Client: The target is a bacterial NIPSNAP domain-containing protein.

Target sequence: MSIVELRQYTLHPGARETLIELFEREFVTGQQDAGITVGGRFRDLDDPDRFVWLRAFPDLTHRRRALEAFYTGPVWRAHREAANATMLDSDDVLLLRGPGYPLPPDAREVGATICVPPDAGAFDAYADRHLNRGHALHRTEHAVNDFPRLPVRTGLDARVWFGPAEPPPWPVLQHLRLEPVRTG

Starting minibinder: DDEVDELIDEFDDFDADDDDSEERFERIRRRFRRIIYRLRRRGNRDLAYRLYRRFFQFKRRLGYLFI

Structure prediction before any mutation:
Amino acid sequence: MSIVELRQYTLHPGARETLIELFEREFVTGQQDAGITVGGRFRDLDDPDRFVWLRAFPDLTHRRRALEAFYTGPVWRAHREAANATMLDSDDVLLLRGPGYPLPPDAREVGATICVPPDAGAFDAYADRHLNRGHALHRTEHAVNDFPRLPVRTGLDARVWFGPAEPPPWPVLQHLRLEPVRTG
Amino acid sequence: DDEVDELIDEFDDFDADDDDSEERFERIRRRFRRIIYRLRRRGNRDLAYRLYRRFFQFKRRLGYLFI
């Protein structure tokens, strides 16, 4: 299990493809060079102004060090103004513990479900029955964010998974229909 | 929407030099997130965009990193 960020960005209208081009060209490799595992990158199929992606780290200490390396490094310095110009909101970030989720090689759409269950035991029973086909289940990492310049959401005890499953017997916080970003 | 207007007023009144400013900012951020999710669920696109823009300007004034 790793430390994982699920990041949901809201962009200015019309700016999503600008961010995606920059991200795929510079920030994927730039983050990898800093020791970050860059996971899946996705367009939200229900909102043309939202970009969803994941990154992973072996633990919190590695996360802090890798984020420091990237955000003080030359790639971020060279491109931060262009990236920030596309943004309306980059703070919708869940800090999680889980397996991560890579860019799927063949899928044209993947669902992601974010749930705050009313009862952890009821969730565990549900997950045991229904989240057993590579769903990449993650849960909130409750440790204090030791890189506070990049905020994460607090006050949630969330569960996050990918792929289809029987709906849980309680409302979910969010369901995302995601189109993987492809590079040609 | 009274909740949106109240939150925006809190952006304008925020003093980063206050002793409890970090705790207060975290409360503002949680409230912002709750309200944005409500507005998006209800389809209030214009009001959501206004609140996104105002919160982004607020964070830029405070010197926050992005992405």
């Amino acid at each position: 299990m790793s430390i994982v960020e699920l990041r949901q960005y809201t962009l200015h209208p019309g700016a999503r493809e600008t961010l995606i081009e920059l991200f795929e060209r510079e920030f994927v490799t730039g983050q990898q060079d800093a020791g970050i595992t860059v996971g899946g990158r996705f367009r939200d199929l229900d909102d043309p102004d939202r970009f969803v992606w994941l990154r992973a780290f072996p633990d919190l200490t590695h996360r802090r060090r890798a984020l420091e390396a990237f955000y003080t490094g030359p790639v971020w310095r060279a491109h931060r103004e262009a990236a920030n110009a596309t943004m309306l909101d980059s703070d919708d970030v869940l800090l999680l513990r889980g397996p991560g989720y890579p860019l799927p090689p063949d899928a044209r759409e993947v669902g992601a479900t974010i749930c705050v269950p009313p009862d952890a035991g009821a969730f565990d029973a549900y997950a045991d029955r229904h989240l057993n086909r590579g769903h990449a289940l993650h849960r909130t990492e409750h440790a204090v964010n030791d890189f506070p310049r990049l905020p994460v959401r607090t006050g949630l005890d969330a569960r996050v998974w990918f792929g289809p499953a029987e709906p849980p017997p309680w409302p979910v916080l969010q369901h995302l229909r995601l189109e993987p970003v492809r590079t040609g | 929407d009274d909740e949106v207007d109240e939150l925006i007023d809190e952006f304008d009144d925020f003093d980063a030099d206050d002793d409890d400013s970090e705790e207060r900012f975290e409360r503002i951020r949680r409230r912002f997130r709750r309200i944005i999710y409500r507005l998006r669920r209800r389809g209030n696109r214009d009001l959501a965009y206004r609140l996104y823009r105002r919160f982004f300007q607020f964070k830029r004034r405070l010197g926050y990193l992005f992405i």

Consultant: The structures and outcomes here are all computed predictions, not measurements.

Client: Any binding penalty from the binder edits Glu26→Gln + Phe56→Gln?

Consultant: Yes, a predicted penalty. On helix 2, Glu26 only grazes target Thr154, while Gln26 hydrogen-bonds to the target backbone at Asp91 and Val152. On helix 3, however, Gln56 loses Phe56's packing against target Met87 and Leu88. The pose shifts, and binder Tyr37 loses hydrogen bonds to target Asp92 and Arg153. Those losses may outweigh the gains.

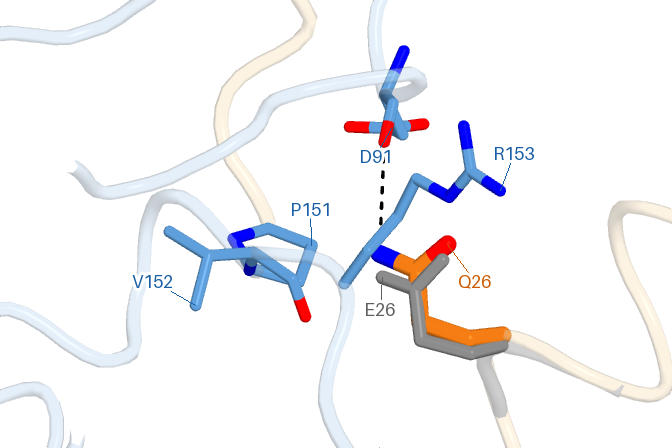
Glu26→Gln near target Asp91, Val152 and Arg153, with the old binder laid onto the new pose (old side chain gray, new orange, target blue). Here and below, any dashes link polar atoms that lie close in one sampled model; some don't hold up in repeat predictions, and the text doesn't count them.

Client: Briefly, what is the expected effect of Arg29→Lys + Phe56→Leu?

Consultant: It is expected to diminish binding greatly. Arg29, on helix 2, rests against target Pro151, and Phe56 against target Met87 and Leu88. Although charge and hydrophobic character are preserved, the variant has no reliable pose, so contacts cannot explain the drop.

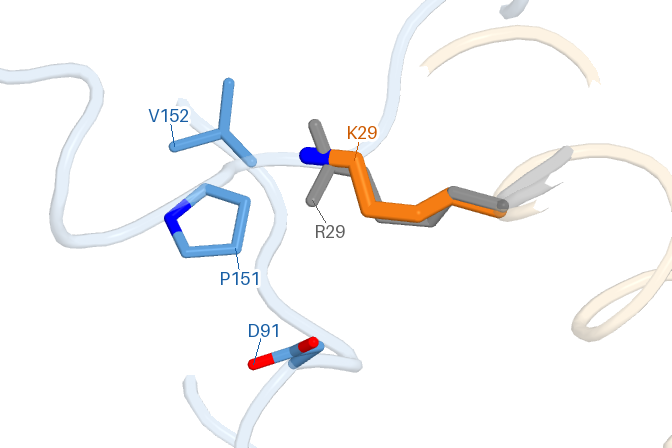
Arg29→Lys laid onto the earlier pose, near target Asp91, Pro151 and Val152.

Client: If Arg29→Phe + Phe56→Met were the only difference, would binding stay the same?

Consultant: No, it is predicted to decrease. Phe29 extends the contact with target Pro151 to Asp91, Val152 and Arg153. But Met56 finds no lasting contact, and binder Arg40 loses its salt bridge to target Asp47, perhaps costing more than the new ring supplies.

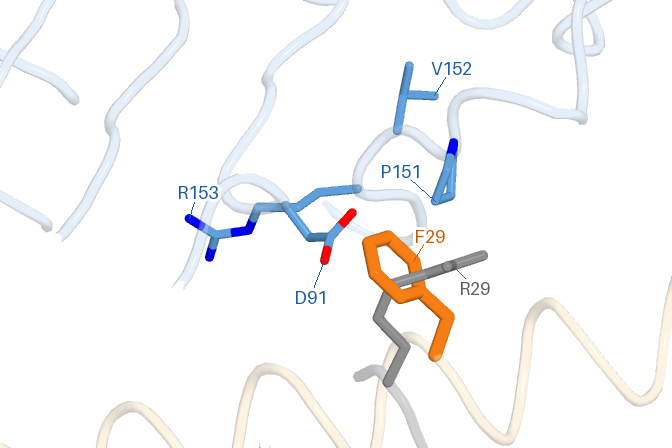
Arg29→Phe with target Asp91, Pro151, Val152 and Arg153.

Client: Does binding survive Arg30→Tyr + Arg53→Asn intact?

Consultant: No, modelled binding weakens. Arg30, on helix 2, hydrogen-bonds to target Thr154, which Tyr30 merely brushes. Position 53, on helix 3, hardly reaches target Leu88 either way. The lost hydrogen bond is a plausible cause, though neither edit is isolated.

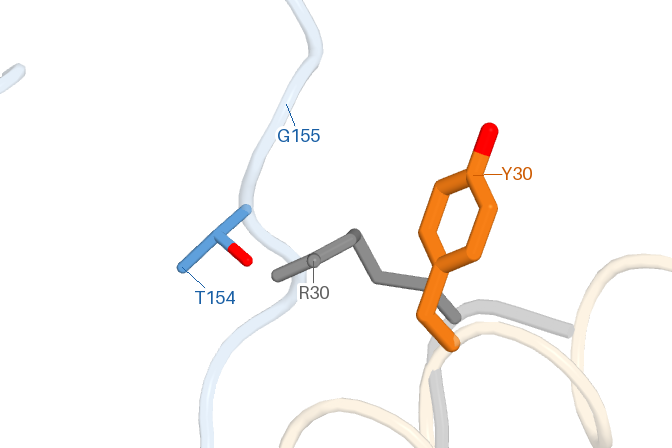
Arg30→Tyr with target Thr154 and Gly155.

Client: Any penalty from Phe32→Trp + Arg60→Ala?

Consultant: Yes, computed binding falls. The larger Trp32, on helix 2, settles against target Asp89, which Phe32 only skims. Position 60, on helix 3, has no stable target contact before or after. Binder Tyr49 leaves target Pro13, but the contacts offer no clear explanation.

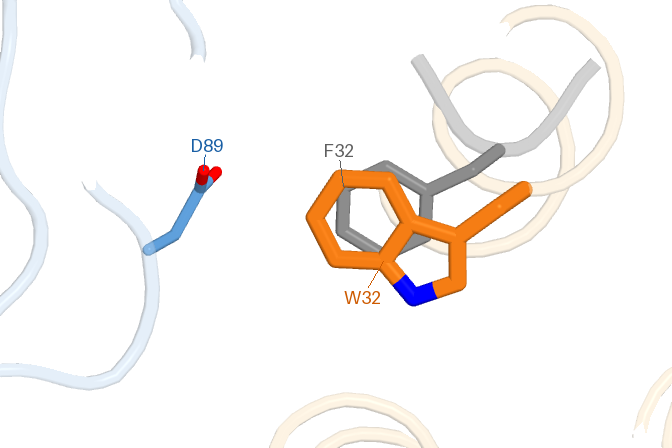
Phe32→Trp beside target Asp89.

Client: For my report, what should I expect from Arg33→His + Tyr37→Ala?

Consultant: Expect much weaker binding. On helix 2, Arg33 forms salt bridges with target Asp89 and Asp92, and Tyr37 hydrogen-bonds to target Asp92, Arg153 and Gln174. His33 simply lies against target Asp91 and Asp92, and Ala37 holds nothing, so the polar links seem to go without adequate replacement. The starting design remains the baseline.

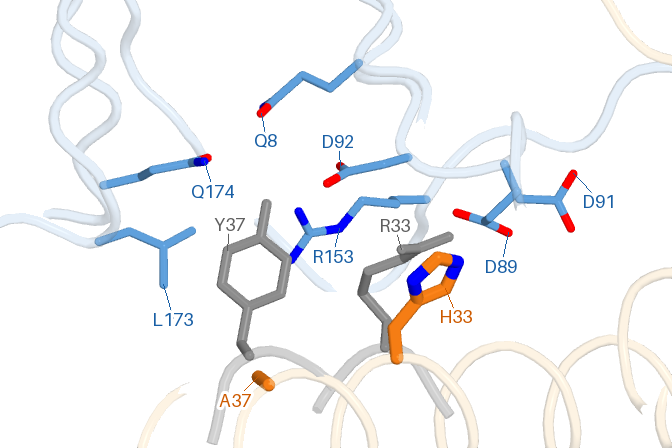
Arg33→His + Tyr37→Ala near target Asp89, Asp92, Arg153 and Gln174.

Client: With only Arg33→Met + Tyr37→Asp changed, would binding remain the same?

Consultant: No, it is predicted to increase, and this becomes the baseline. Met33 gives up the salt bridges but still packs against target Asp92 and Arg153, without placing a positive charge beside that arginine. Asp37 trades tyrosine's hydrogen bonds for a salt bridge to the same Arg153, and the pose shifts. Together, the edits probably suit that target charge better.

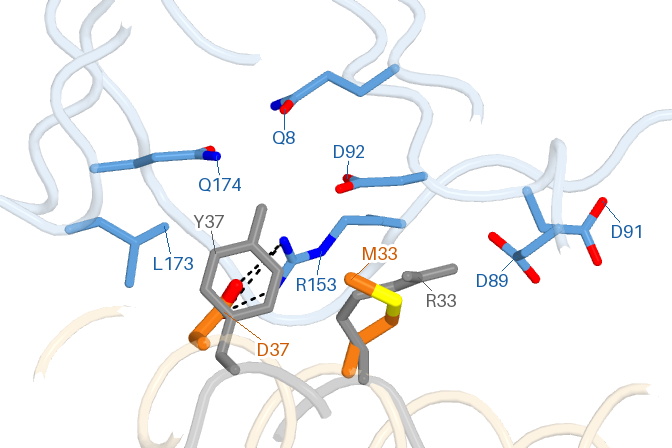
Arg33→Met + Tyr37→Asp near target Asp92, Arg153 and Leu173.

Client: Does binding come through Arg29→Tyr + Phe66→Tyr intact?

Consultant: No, predicted binding weakens sharply. In this baseline, Arg29 has a salt bridge to target Asp91; Tyr29 instead hydrogen-bonds to target Asp89 and the backbone of Asp91 and Asp92. In the binder's terminal loop, residue 66 moves from target Asn84 to Arg149 and Leu150. Binder Tyr49 and Arg53 lose packing, but the size of the drop is unexplained.

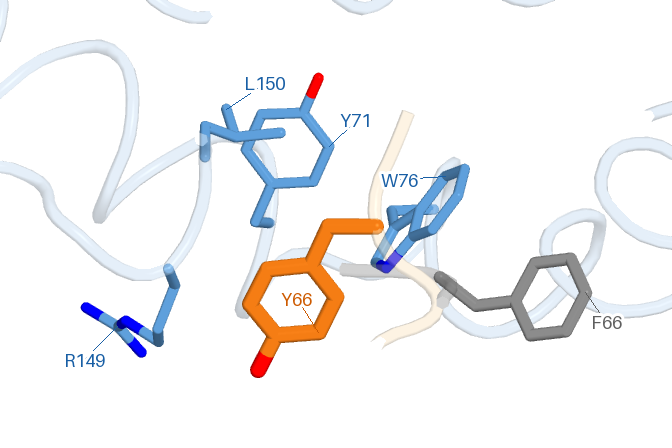
Phe66→Tyr near target Tyr71, Trp76, Arg149 and Leu150, with the old binder laid onto the new pose.

Client: Is there a penalty for Arg29→Tyr + Phe56→Arg?

Consultant: None is predicted, and no bonus either, so the baseline stands. Tyr29 again hydrogen-bonds to target Asp89. Arg56 replaces packing against target His12 and Leu88 with hydrogen bonds to the backbone of Asn84 and Met87. The pose shifts and binder Asp37 loses its salt bridge, possibly cancelling the gains.

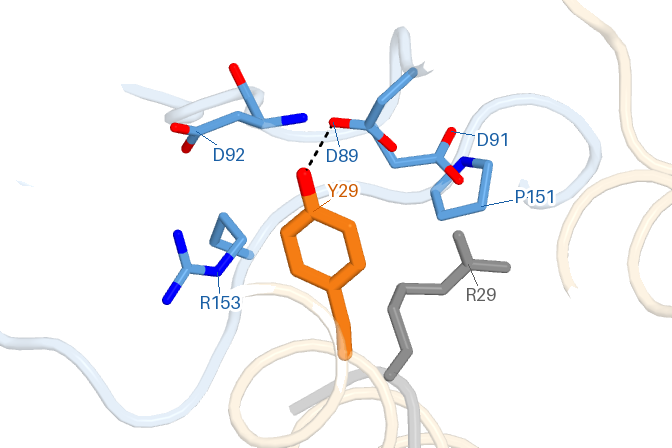
Arg29→Tyr with target Asp89, Asp91, Asp92 and Arg153.

Client: In short, what is expected of Arg29→Tyr + Phe56→Ile?

Consultant: A large loss of binding is expected. Arg29's salt bridge and Phe56's ring are removed, and no trustworthy pose shows what replaces them. Only position 56 differs from the previous round, so isoleucine suits it far less than arginine here, perhaps because its short, branched side chain cannot make those hydrogen bonds.

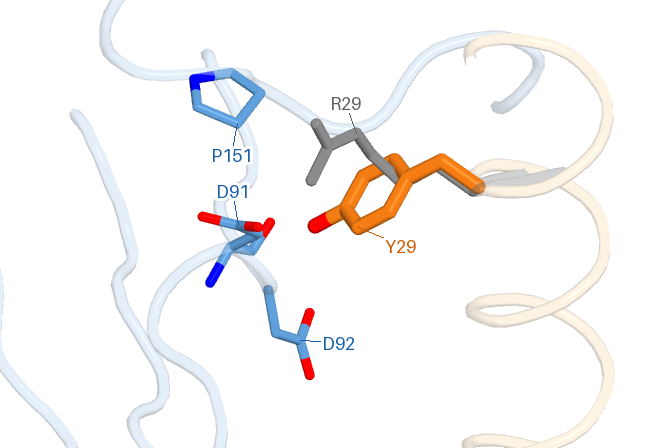
Arg29→Tyr laid onto the earlier pose, near target Asp91, Asp92 and Pro151.

Client: Would binding be unchanged with just Arg29→Lys + Tyr52→Phe?

Consultant: No, computed binding decreases greatly. Tyr52, on helix 3, sits against target Thr10 and Asp89, and phenylalanine removes its hydroxyl. Lys29 keeps the charge that pairs with target Asp91 but changes its geometry. With the pose uncertain, so is the cause.

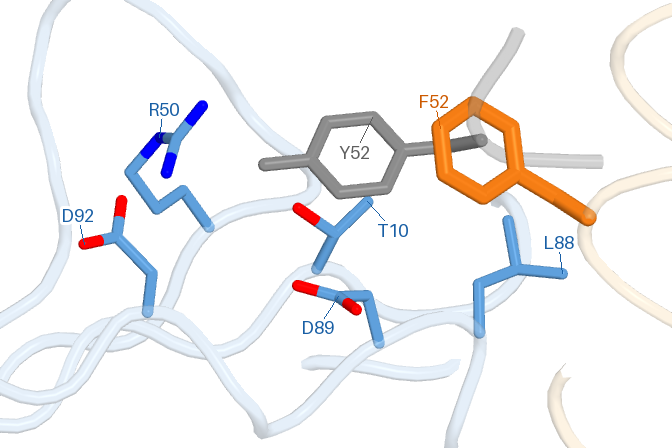
Tyr52→Phe near target Thr10, Leu88 and Asp89.

Client: Does binding survive Arg29→Tyr + Phe32→Tyr?

Consultant: Yes, and it is predicted to improve, so both edits join the baseline. In a shifted pose, Tyr29 exchanges the salt bridge for hydrogen bonds to the target backbone at Asp91 and Arg153, and lies along Pro151 and Val152. Tyr32 adds a hydroxyl and hydrogen-bonds to target Asp89, which Phe32 scarcely meets. Tyr29 brings no improvement with its earlier partners, so the pairing appears to matter.

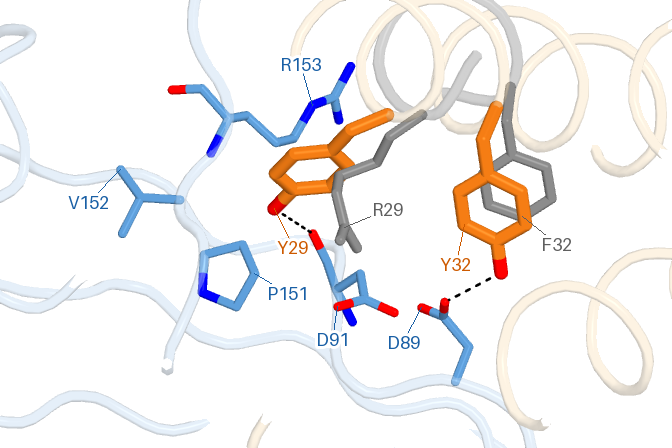
Arg29→Tyr + Phe32→Tyr with target Asp89, Asp91, Pro151 and Arg153.

Client: Any binding cost to Phe55→Met + Ile67→Met?

Consultant: Yes, a heavy predicted cost. On helix 3, Met55 loses Phe55's contact with target Asp91. At the binder's tip, Met67 meets the same hydrophobic target residues as Ile67: Tyr9, Phe23, Phe27, Tyr71, Trp76 and Met87. The missing ring or methionine's greater flexibility could be responsible.

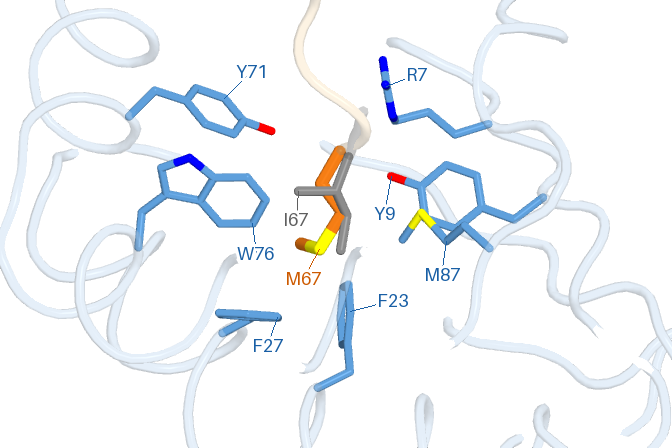
Ile67→Met among target Tyr9, Phe27, Tyr71, Trp76 and Met87.

Client: What is the short answer on Arg45→Asp + Tyr49→Lys?

Consultant: It is expected to diminish binding severely. On helix 3, Arg45 brushes target Asp49 and Tyr49 leans on target Leu88; neither replacement keeps a steady contact. The binder's Tyr32 hydrogen bond and Arg40 salt bridge also disappear. Lysine may cover leucine poorly, and Asp45 may repel the target's aspartate.

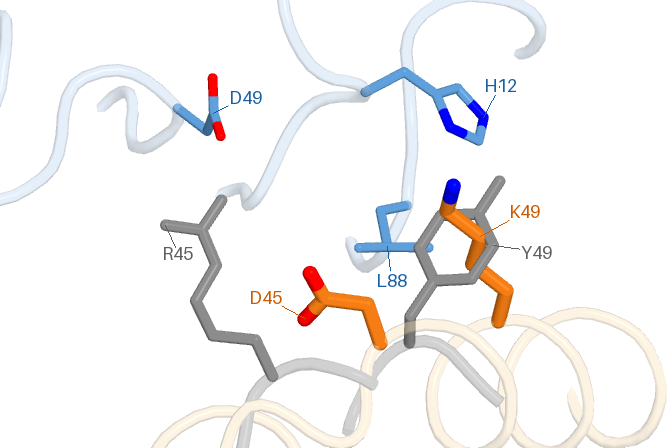
Arg45→Asp + Tyr49→Lys near target His12, Asp49 and Leu88.

Client: If Phe56→Arg + Phe66→Tyr were the only difference from the baseline, would binding stay the same?

Consultant: No, modelled binding increases, and both edits are kept. Phe56 rests on target Met87; Arg56 packs against Met87 and Leu88 while hydrogen-bonding to Asn84 and the Met87 backbone. Tyr66 leaves target Asn84 for Tyr71, Trp76, Arg149 and Leu150, keeping its backbone bond to Ser90. Neither edit improves the earlier baseline when paired with Arg29→Tyr, so the benefit probably depends on context.

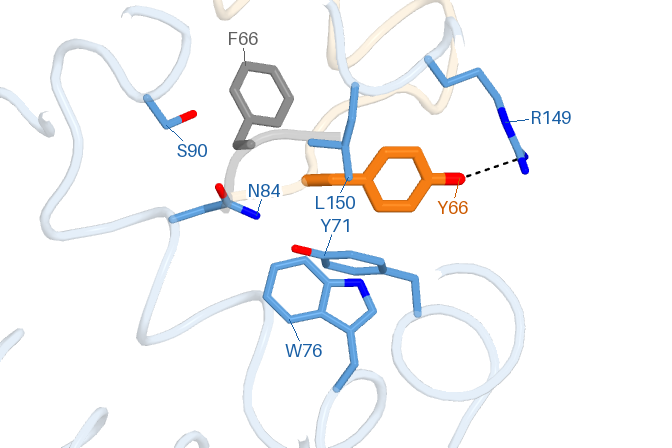
Phe66→Tyr with target Tyr71, Trp76, Asn84, Ser90, Arg149 and Leu150.

Client: Which design is best overall?

Consultant: That one, predicted to bind far better than the start, with a confidently modelled interface. It carries Arg29→Tyr + Phe32→Tyr + Arg33→Met + Tyr37→Asp + Phe56→Arg + Phe66→Tyr.

Final sequence: DDEVDELIDEFDDFDADDDDSEERFERIYRRYMRIIDRLRRRGNRDLAYRLYRRFRQFKRRLGYLYI

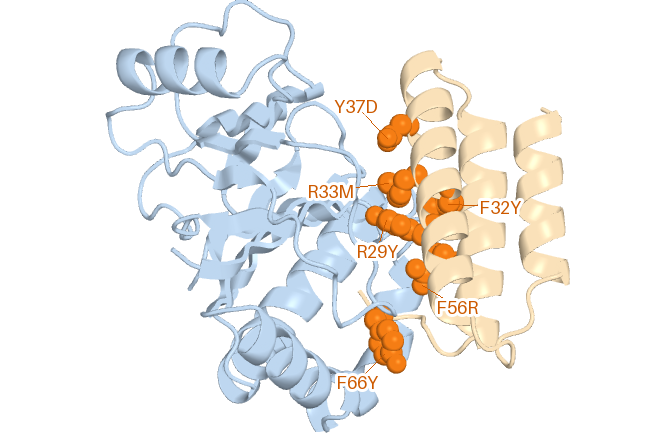
The final complex, with the target pale blue, the binder pale orange and side chains that differ from the start as orange spheres.

Client: What does this target want from a binder?

Consultant: On helix 2, the predictions favor tyrosines at 29 and 32, hydrogen-bonding to the target's backbone and Asp89, with an uncharged packing residue at 33 and an acid at 37 beside target Arg153. Binder Arg40 supplies a positive partner for target Asp47.

On helix 3, they favor tyrosines at 49 and 52 over target Leu88, a long side chain at 56 that both packs and donates hydrogen bonds, and Lys59 opposite target Asp91. In the loop, they favor Tyr66 and Ile67 against the hydrophobic patch around target Trp76, supported by backbone hydrogen bonds.

They disfavor variants with glutamine, leucine, isoleucine or methionine at 56, lysine at 29, no ring at 49 or 55, or no polar link from 33 and 37. Because the edits come in pairs, these preferences apply most securely to the combinations described.